# Tuning a minibinder against a Shewanella HPt domain

A phenylalanine set among aspartates is the landmark of this site, a greasy ring in an acidic neighborhood. Beyond it lie helices bearing leucines, small polar residues and a pair of histidines. The target is an HPt domain-containing protein from an unclassified Shewanella, possibly just one domain of it.

Target sequence: MINITALSDMFDGDTECVKELLGLYLECNADAATTIEAHYSTQDTEALFHVFHTLSGSLSNLCEEDAVPLIREAEGISKKGEMPSRQQIDVIQQHLSKIAEQVSLSV

The binder is a 79-residue minibinder that meets the site mainly through its second and third helices.

Starting binder: SSFLEMAKAILKMVEKVIESHTDTGEFDIKYYKFLIKMIKILLKRIEKNKGGKKTQKAVVKFIAELIEELKELKEEKKK

Co-folded model of the target and the binder:
């Protein structure tokens, strides 16, 4: 989950800025769970690495603390040319669904 | 302000470097695009006098992240 309080504090309490940044996250990452599934099904470790790199960086910069470590682990596996486990993918996709719901309710 | 002008100039230079690399198919620019758009949102808030010292510090941090990502890209492209 994104820590909205920490995010707001990072930007001098500017709640409109926070809303714009959350909107940007959705714009850039709305289909991330679907994209991950497609790359997993084709065993495209390079494409998985890039999706995970974008997600881990974007969410870390938005003060997300629960999914980021899990995504970074899968990112590291994919960078080596290996496939993350089905369980790792499932857990990440579950977190992405909850984050997307949180962001959609916050904008 | 001199901060706003300097930050915009640095961002423009970074965008030019990224554009020179976008057509290779080996360059994933999605994270760079997110960072650039995020920085532009922050600069817009600063320009409207809504961003204070923490917002300016965040801009500096995100520009540094952009530059670091570009350095890593250049090293991979040397092969």
């Amino acid at each position: 989950m994104i820590n909205i309080t920490a995010l707001s504090d990072m930007f001098d309490g500017d709640t409109e800025c926070v809303k714009e940044l959350l909107g940007l996250y959705l714009e850039c990452n709305a289909d991330a769970a679907t994209t991950i599934e497609a790359h997993y099904s084709t065993q495209d470790t390079e494409a998985l690495f890039h999706v995970f790199h974008t997600l881990s960086g974007s969410l870390s910069n938005l003060c997300e603390e629960d999914a980021v470590p899990l995504i970074r682990e899968a990112e590291g596996i994919s960078k080596k040319g290996e496939m993350p486990s089905r369980q790792q993918i499932d857990v990440i996709q579950q977190h992405l669904s909850k984050i997307a719901e949180q962001v959609s309710l916050s904008v | 302000s001199s901060f706003l002008e300097m930050a915009k100039a640095i961002l423009k230079m970074v965008e030019k470097v990224i554009e020179s690399h976008t057509d290779t198919g080996e360059f994933d620019i999605k994270y760079y695009k997110f960072l650039i758009k995020m920085i532009k949102i922050l600069l817009k808030r600063i320009e409207k006098n809504k961003g204070g010292k923490k917002t300016q510090k965040a801009v500096v941090k995100f520009i540094a992240e952009l530059i670091e990502e570009l350095k890593e890209l250049k090293e991979e492209k040397k092969k």

All structures and binding changes here come from computation, not experiment. Each trial makes substitutions in the binder's parent sequence, meaning the best design so far, and is compared with it.

## Trial 1: Phe34Arg/Lys54Arg/Ala58Val/Glu69Lys

Binder Phe34 rests against target Leu24, Cys28, Ser58 and Leu62. On helix 3, Lys54 engages the target's Asp9 and Asp12, Ala58 its Phe11, and Glu69 its His53. The variant is predicted to bind far less strongly than the parent sequence. No reliable pose emerges, so the cause is unclear.

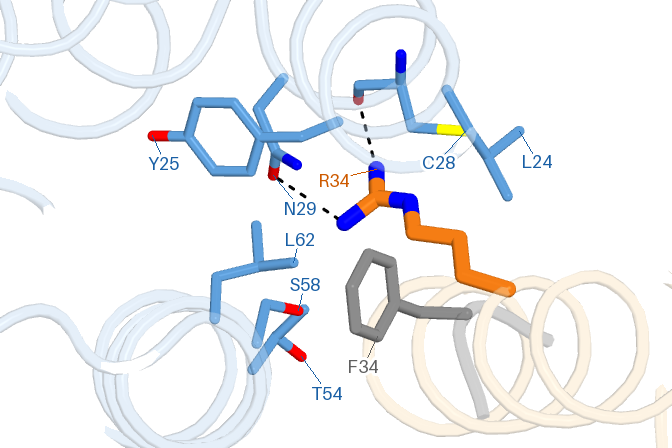
Phe34Arg near target Leu24, Cys28 and Ser58, with the old side chain gray, the new one orange and target residues blue. These views use one predicted model apiece and draw its polar contacts as dashes; only those that persist from model to model count as bonds in the text.

## Trial 2: Gly25His/Glu76Ala

Neither Gly25, in a binder loop, nor Glu76, on helix 3, has a lasting target contact. Predicted affinity stands about level with the parent's. The replacements also stay clear of the target, which probably explains the indifference.

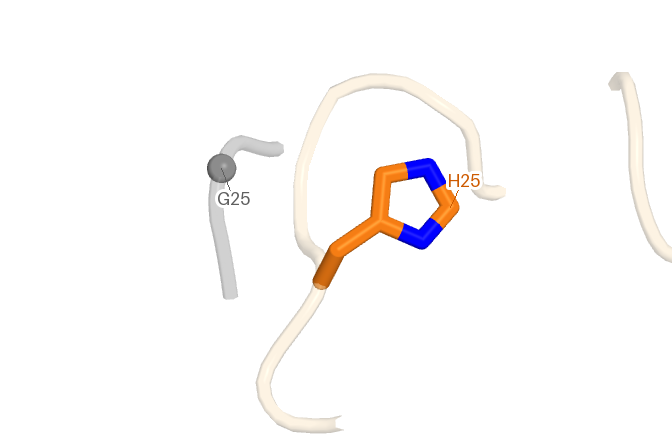
Gly25His, with the old binder laid onto the new pose and no target residue near enough to draw.

## Trial 3: Phe34Glu/Ile39Ala/Thr55Ser/Phe62Leu

Besides Phe34, this changes Ile39, which has no steady partner, Thr55, which hydrogen-bonds to target Asp12, and Phe62, which lies against target Phe11 and Asn61. The set is a large predicted loss for binding. Glu34 finds hydrogen bonds to target Asn29 and Ser58, but Ser55 and Leu62 only graze the target. Helix 3 may have loosened around the Phe11 loop.

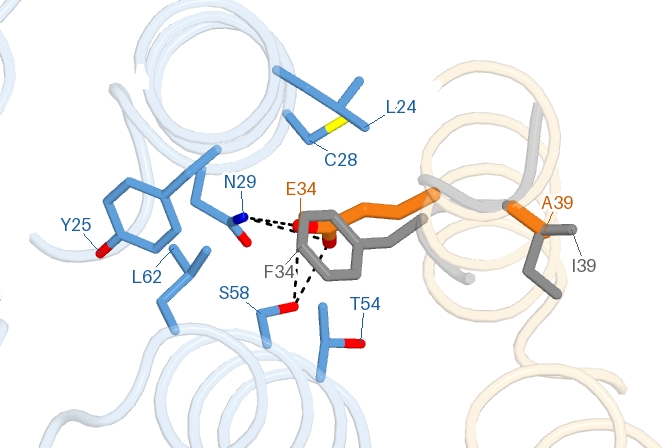
Phe34Glu and Ile39Ala, with target residues including Leu24, Asn29 and Ser58.

## Trial 4: Ile41Phe/Arg45Glu/Thr55Asn/Ala58Gly

On helix 2, Ile41 covers target Glu20, Leu21 and Leu24, and Arg45 forms salt bridges with target Asp14 and Glu20. Thr55 and Ala58 meet the target's Asp12 and Phe11. The model reports severely impaired binding. Glu45 puts negative charge beside Asp14, a plausible source of repulsion, while Asn55 loses the hydrogen bonds and Gly58 loses the ring contact.

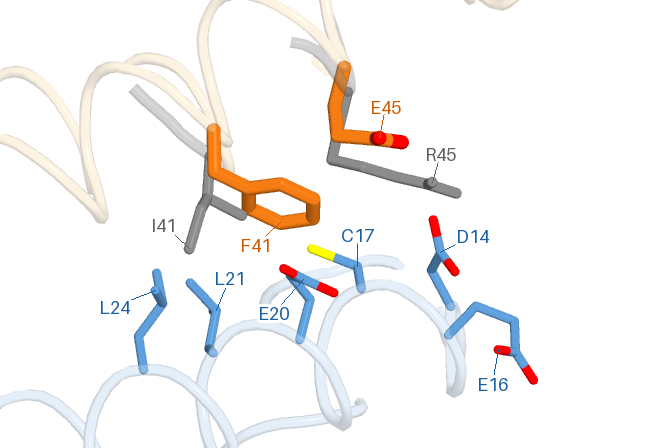
Ile41Phe and Arg45Glu beside target Asp14, Glu20, Leu21 and Leu24.

## Trial 5: Gly25His/Phe34Glu/Leu42Val/Thr55Ser

Three substitutions return, at free Gly25, helix-facing Phe34 and Asp12-bound Thr55. The newcomer replaces Leu42, which touches target Phe11. The combination is likely an improvement, and all four are carried forward.

His25 now reaches target His50, and Val42 touches both Phe11 and Leu21. Ser55 preserves the Asp12 bonds. Glu34 keeps contact with target Leu24 and Cys28 while hydrogen-bonding to Asn29 and Ser58, so it may suit this half-polar patch by serving both halves. No single substitution can claim the gain, and two also appeared in trial 3, so context matters.

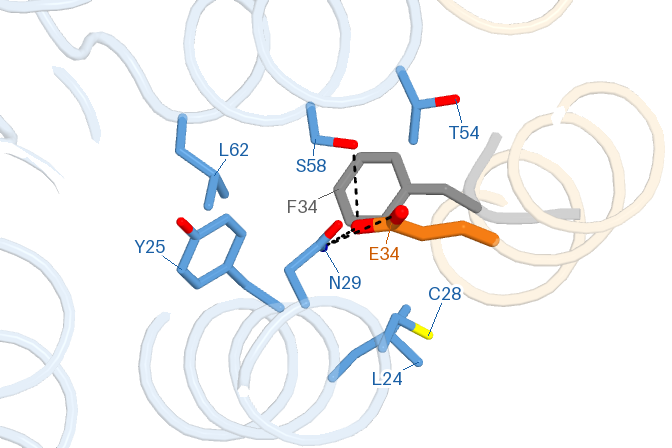
Phe34Glu among target Leu24, Cys28, Asn29 and Ser58.

## Trial 6: Tyr31Thr/Phe62Leu

Binder Tyr31 lies over target Thr54 and Gly57, and Phe62 against target Phe11 and Asn61. The variant is predicted to bind about as strongly as the parent sequence, which stays. Thr31 hydrogen-bonds to Thr54, perhaps offsetting lost packing, and Leu62 retains Asn61. Neither ring seems indispensable.

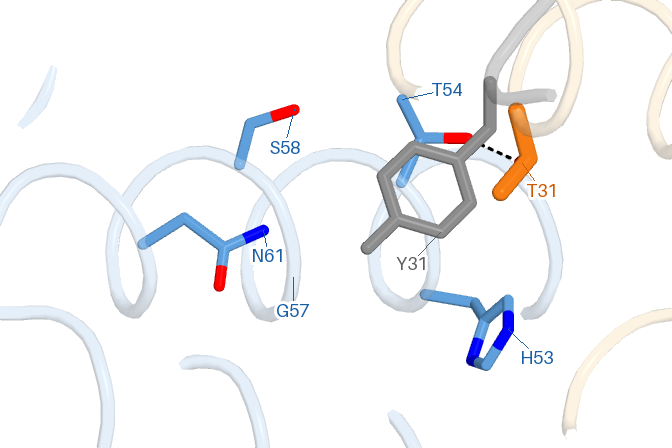
Tyr31Thr facing target Thr54, Gly57 and Asn61.

## Trial 7: Met38Asn/Val42Pro/Arg45Leu/Lys50Leu

Met38 and Val42 cover the target's Leu21, Leu24 and Phe11 between them. Arg45 pairs with target Asp14, which loop residue Lys50 just brushes. Computed affinity falls far below the parent's, with no trustworthy pose. Proline may disrupt helix 2, and the other changes give up hydrophobic surface and positive charge.

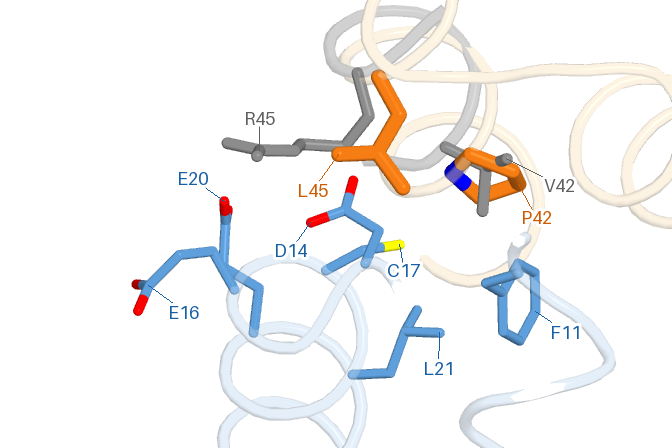
Arg45Leu and Val42Pro, laid onto the earlier design's pose near target Phe11, Asp14 and Leu21.

## Trial 8: His25Ile/Tyr31Trp/Glu34Lys/Glu69Met

His25 touches target His50, Tyr31 covers target Thr54 and Gly57, Glu34 bonds to target Asn29 and Ser58, and Glu69 to target His53. Together the substitutions are a predicted loss for binding. Trp31 spreads over more surface, but Ile25 lets go, Lys34 retains only Cys28, and Met69 hardly reaches His53. Extra bulk apparently cannot replace the missing hydrogen bonds.

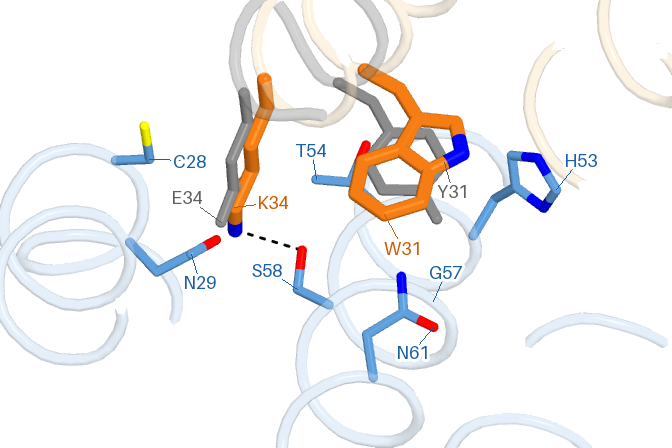
Glu34Lys and Tyr31Trp opposite target Cys28, Asn29, Thr54 and Ser58.

## Trial 9: Glu34Asp/Val42Gly/Arg45Gln/Glu65Ile

Glu34 bonds to the target's Asn29 and Ser58, Val42 touches its Phe11 and Leu21, Arg45 pairs with its Asp14, and Glu65 bonds to its Asn61. The model indicates impaired binding. Gln45 still hydrogen-bonds to Asp14, but Asp34 keeps only Cys28, and Gly42 and Ile65 make glancing contact. Several modest losses probably add up.

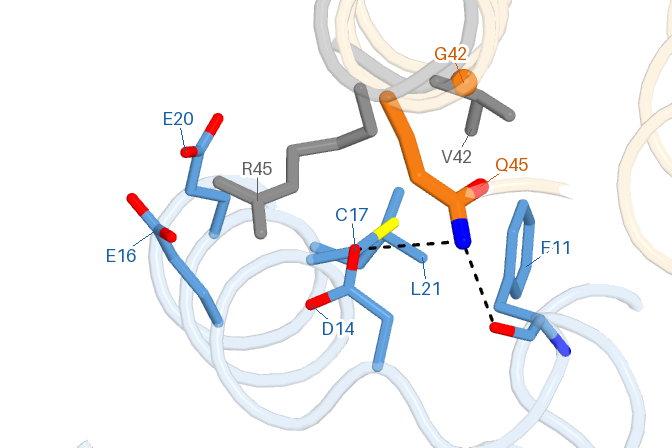
Arg45Gln and Val42Gly near target Phe11, Asp14 and Leu21.

## Trial 10: Phe27Trp/Asp28Glu/Lys53Thr/Glu69Asp

Binder Phe27 sits against target Thr35, His39, His50 and Val51, and Asp28 hydrogen-bonds to that same His50. Lys53 skims target Asp12, while Glu69 bonds to target His53. This is likely a wash, so the parent stays. Trp27 and Glu28 both hold His50, and Tyr31 gains a bond to target Asn61, possibly balancing the contact that the shorter Asp69 drops.

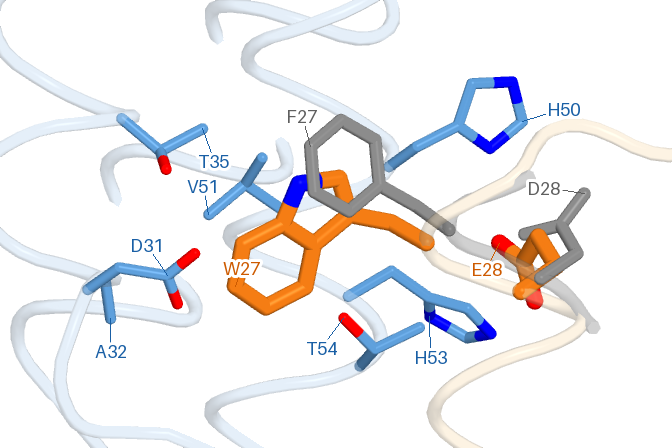
Phe27Trp and Asp28Glu around target Thr35, His50 and Val51.

## Trial 11: Phe27Ile/Val59Ala

Phe27 again gives up its place by target Thr35, His39, His50 and Val51, while Val59 on helix 3 has no steady target contact. The variant is predicted to bind more strongly, and it becomes the parent sequence.

Ile27 keeps His50 and Val51 and adds target Ala47, while Ala59 stays off the interface. Elsewhere, Lys44 gains a salt bridge to target Glu20, and Asn49 a hydrogen bond to target Asp14. The smaller side chains may let the binder settle better, though their contributions cannot be separated.

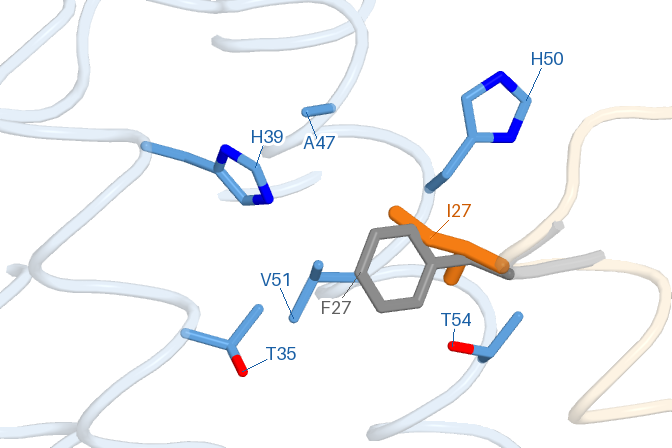
Phe27Ile beside target Ala47, His50 and Val51.

## Trial 12: His25Phe/Arg45Gln/Lys54Asp/Ala58Lys

His25 touches target His50, and Arg45 pairs with target Asp14. Lys54 meets the target's Asp9 and Asp12, and Ala58 its Met10 and Phe11. Predicted affinity stands below the parent's. Phe25 broadens its contacts and Lys58 pairs with Asp9, but Gln45 forfeits the salt bridge and Asp54 disengages. Removing two positive charges from this acidic region probably outweighs adding one.

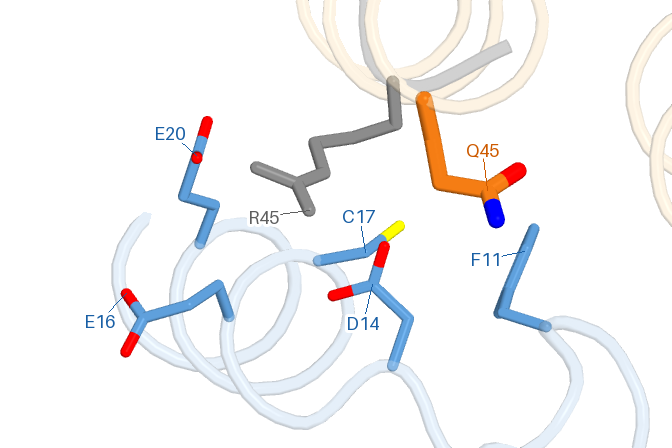
Arg45Gln near target Phe11, Asp14 and Cys17.

## Trial 13: Gly51Met/Lys53Glu

Gly51, in the loop before helix 3, and nearby Lys53 only brush target Asp12. The pair is a predicted loss for binding. Met51 reaches target Phe11, but Glu53 makes no contact, and Ser55 loses a backbone hydrogen bond to target Met10. The turn may need glycine's flexibility, or the acidic loop may disfavor another negative neighbor.

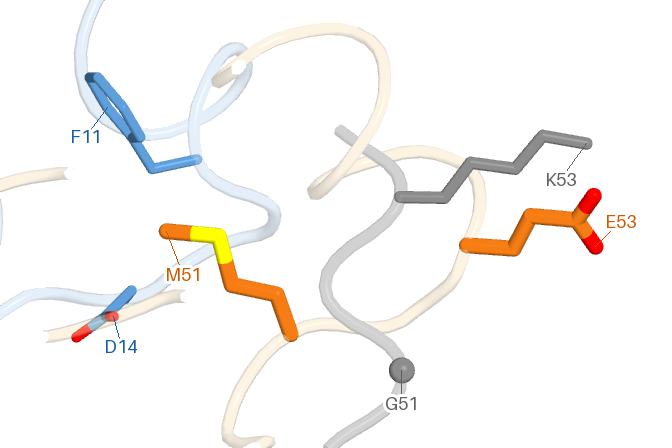
Gly51Met and Lys53Glu near target Phe11 and Asp14, with the old binder laid onto the new pose.

## Trial 14: Glu34Asp/Leu35Tyr

Glu34 bonds to target Asn29 and Ser58, while its neighbor Leu35 scarcely reaches target Asn61. Modelled binding is essentially unaltered, and the parent stays. Asp34 again loses both bonds. Tyr35 hydrogen-bonds to Asn61 as Glu65 releases it, and its added packing there may compensate.

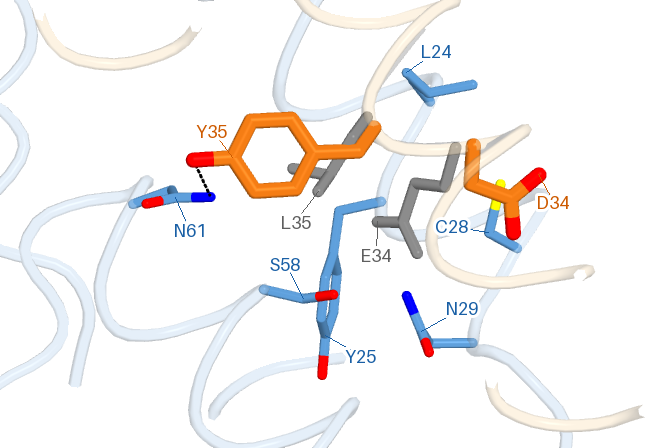
Glu34Asp and Leu35Tyr facing target Cys28, Asn29, Ser58 and Asn61.

## Trial 15: Glu34Asn/Lys44Ile/Arg45Ala/Glu69Tyr

Lys44 and Arg45 form salt bridges with target Glu20 and Asp14. Glu34 bonds to the target's Asn29 and Ser58, and Glu69 to its His53. The variant is likely a setback. All these polar links vanish, a plausible explanation, leaving Asn34 against target Cys28 and Ala45 against target Cys17.

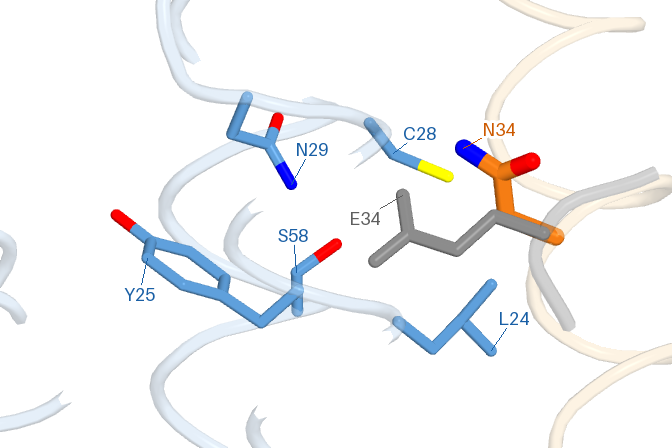
Glu34Asn near target Cys28, Asn29 and Ser58.

## Trial 16: Glu34His/Glu69Tyr

Here only the two glutamates change, one bonded to target Asn29 and Ser58, the other to target His53. The variant is expected to bind less strongly than the parent sequence. His34 still lies against target Leu24 and Cys28, and Tyr69 against His53, but neither hydrogen-bonds. That suggests touching alone is insufficient at one or both positions.

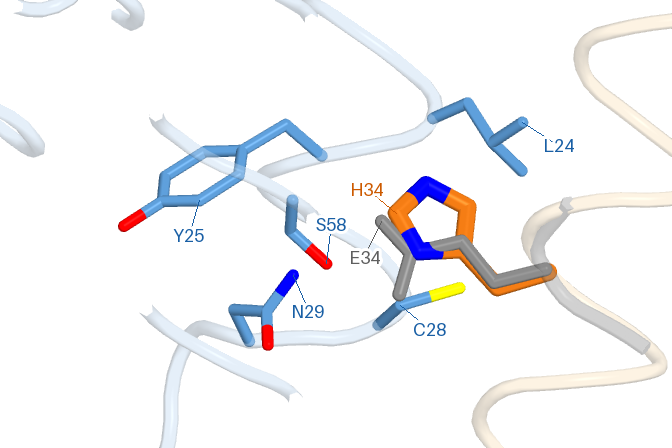
Glu34His among target Leu24, Cys28, Asn29 and Ser58.

## Trial 17: Glu34Ala/Ile41Gln/Lys44Leu/Lys54Arg

Glu34 and Ile41 both touch target Leu24, with Ile41 also covering Leu21 and Glu20. Lys44 pairs with that Glu20, and Lys54 meets target Asp9 and Asp12. Computed affinity lands far below the parent's, without a dependable pose. Helix 2 may have lost too many anchors, though Lys54Arg, shared with trial 1, cannot be cleared.

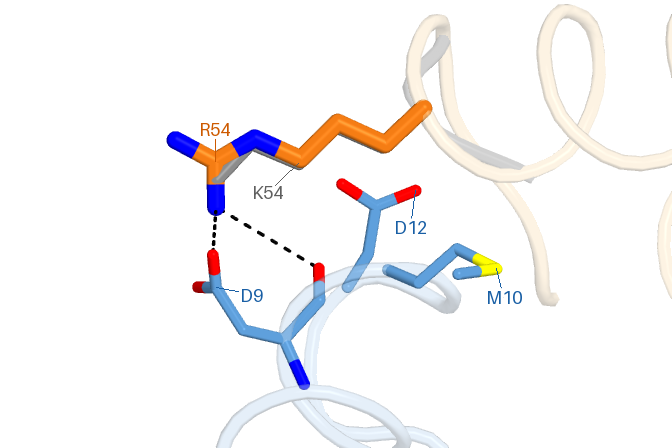
Lys54Arg near target Asp9, Met10 and Asp12.

## Trial 18: Tyr31Glu/Asn49Gly/Lys53Ile/Lys54Glu

Tyr31 covers target Thr54 and Gly57, Asn49 bonds to target Asp14, and both lysines sit by target Asp12, Lys54 more closely. The set is a large predicted loss for binding. Glu31 hydrogen-bonds to Thr54, but the other three make no lasting contact, and His25 and Ile27 leave target His50. As in trial 12, an acid at binder position 54 seems poorly matched to the aspartates opposite.

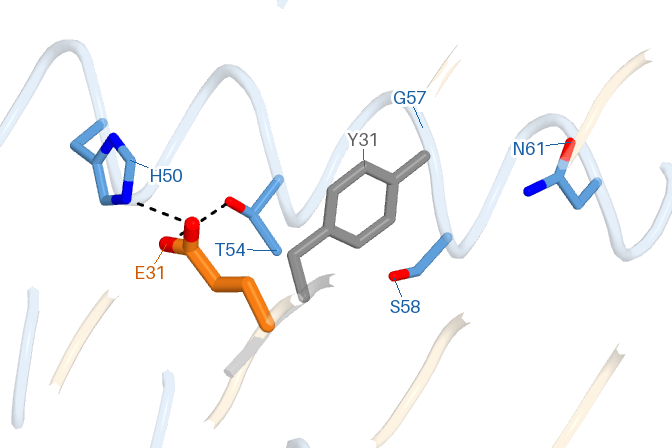
Tyr31Glu facing target His50, Thr54 and Gly57.

## Trial 19: Lys37Ile/Ile41Met/Lys44Glu/Asn49Thr

Lys37 and Ile41 lean on target Leu24, and Ile41 also on Leu21 and Glu20. Lys44 pairs with Glu20, and Asn49 bonds to target Asp14. The model points to impaired binding. Ile37 and Met41 keep Leu24, but the Leu21 contact, the salt bridge and the hydrogen bond go. Reversing the charge facing Glu20 may contribute.

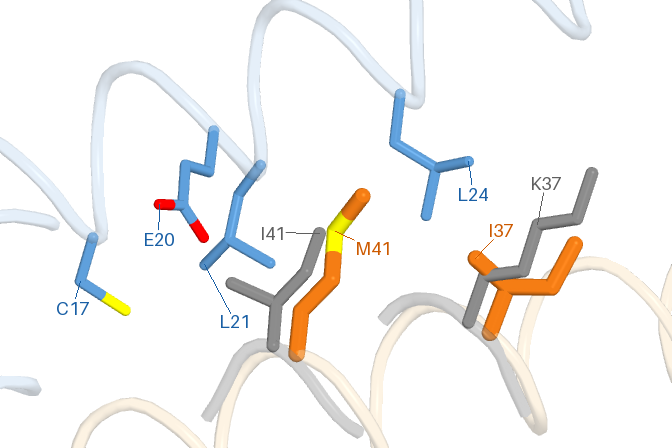
Ile41Met and Lys37Ile against target Glu20, Leu21 and Leu24.

## The resulting design

The best design overall comes from trial 11 and carries Gly25His/Phe27Ile/Phe34Glu/Leu42Val/Thr55Ser/Val59Ala. It is predicted to bind better than the starting binder, with a confidently modelled interface.

Final binder: SSFLEMAKAILKMVEKVIESHTDTHEIDIKYYKELIKMIKIVLKRIEKNKGGKKSQKAAVKFIAELIEELKELKEEKKK

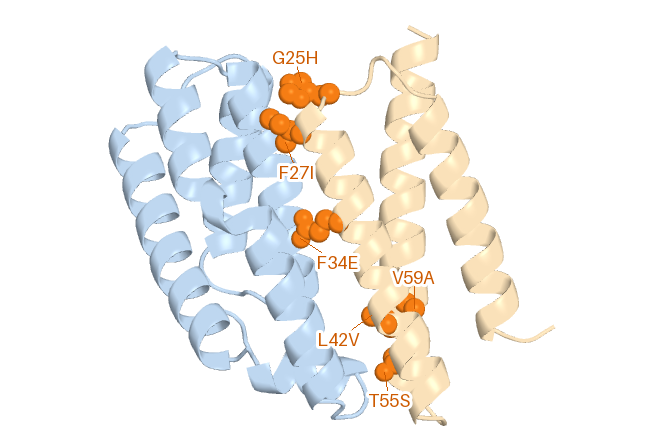
The final complex, with the target pale blue, the binder pale orange and side chains that differ from the start shown as orange spheres.

## What this target wants

The predictions favor a hydrophobic center with well-matched polar edges, although grouped substitutions make single-position lessons tentative. Binder Met38, Ile41, Val42, Ala58 and Phe62 cover the target's Phe11, Leu21 and Leu24. Nonpolar side chains are favored here, kept small at position 58.

Toward the target's acidic stretch from Asp9 to Glu20, the favored binder has positive charge at 44, 45 and 54, a hydrogen-bonding Asn49, and a small hydroxyl side chain at 55 for Asp12.

Along the remaining helices, the predictions favor binder Glu34, long enough to reach target Asn29 and Ser58, and hydrogen-bonding partners at 28, 65 and 69 for target His50, Asn61 and His53. Binder His25 and a compact hydrophobe at 27 complete the contact around His50. Positions 31 and 62 tolerate some trimming.

The changes to avoid, by these predictions, are acids at binder positions 44, 45, 53 and 54, glycine or proline in the hydrophobic center, and surrendering several hydrogen bonds or salt bridges for bulk alone.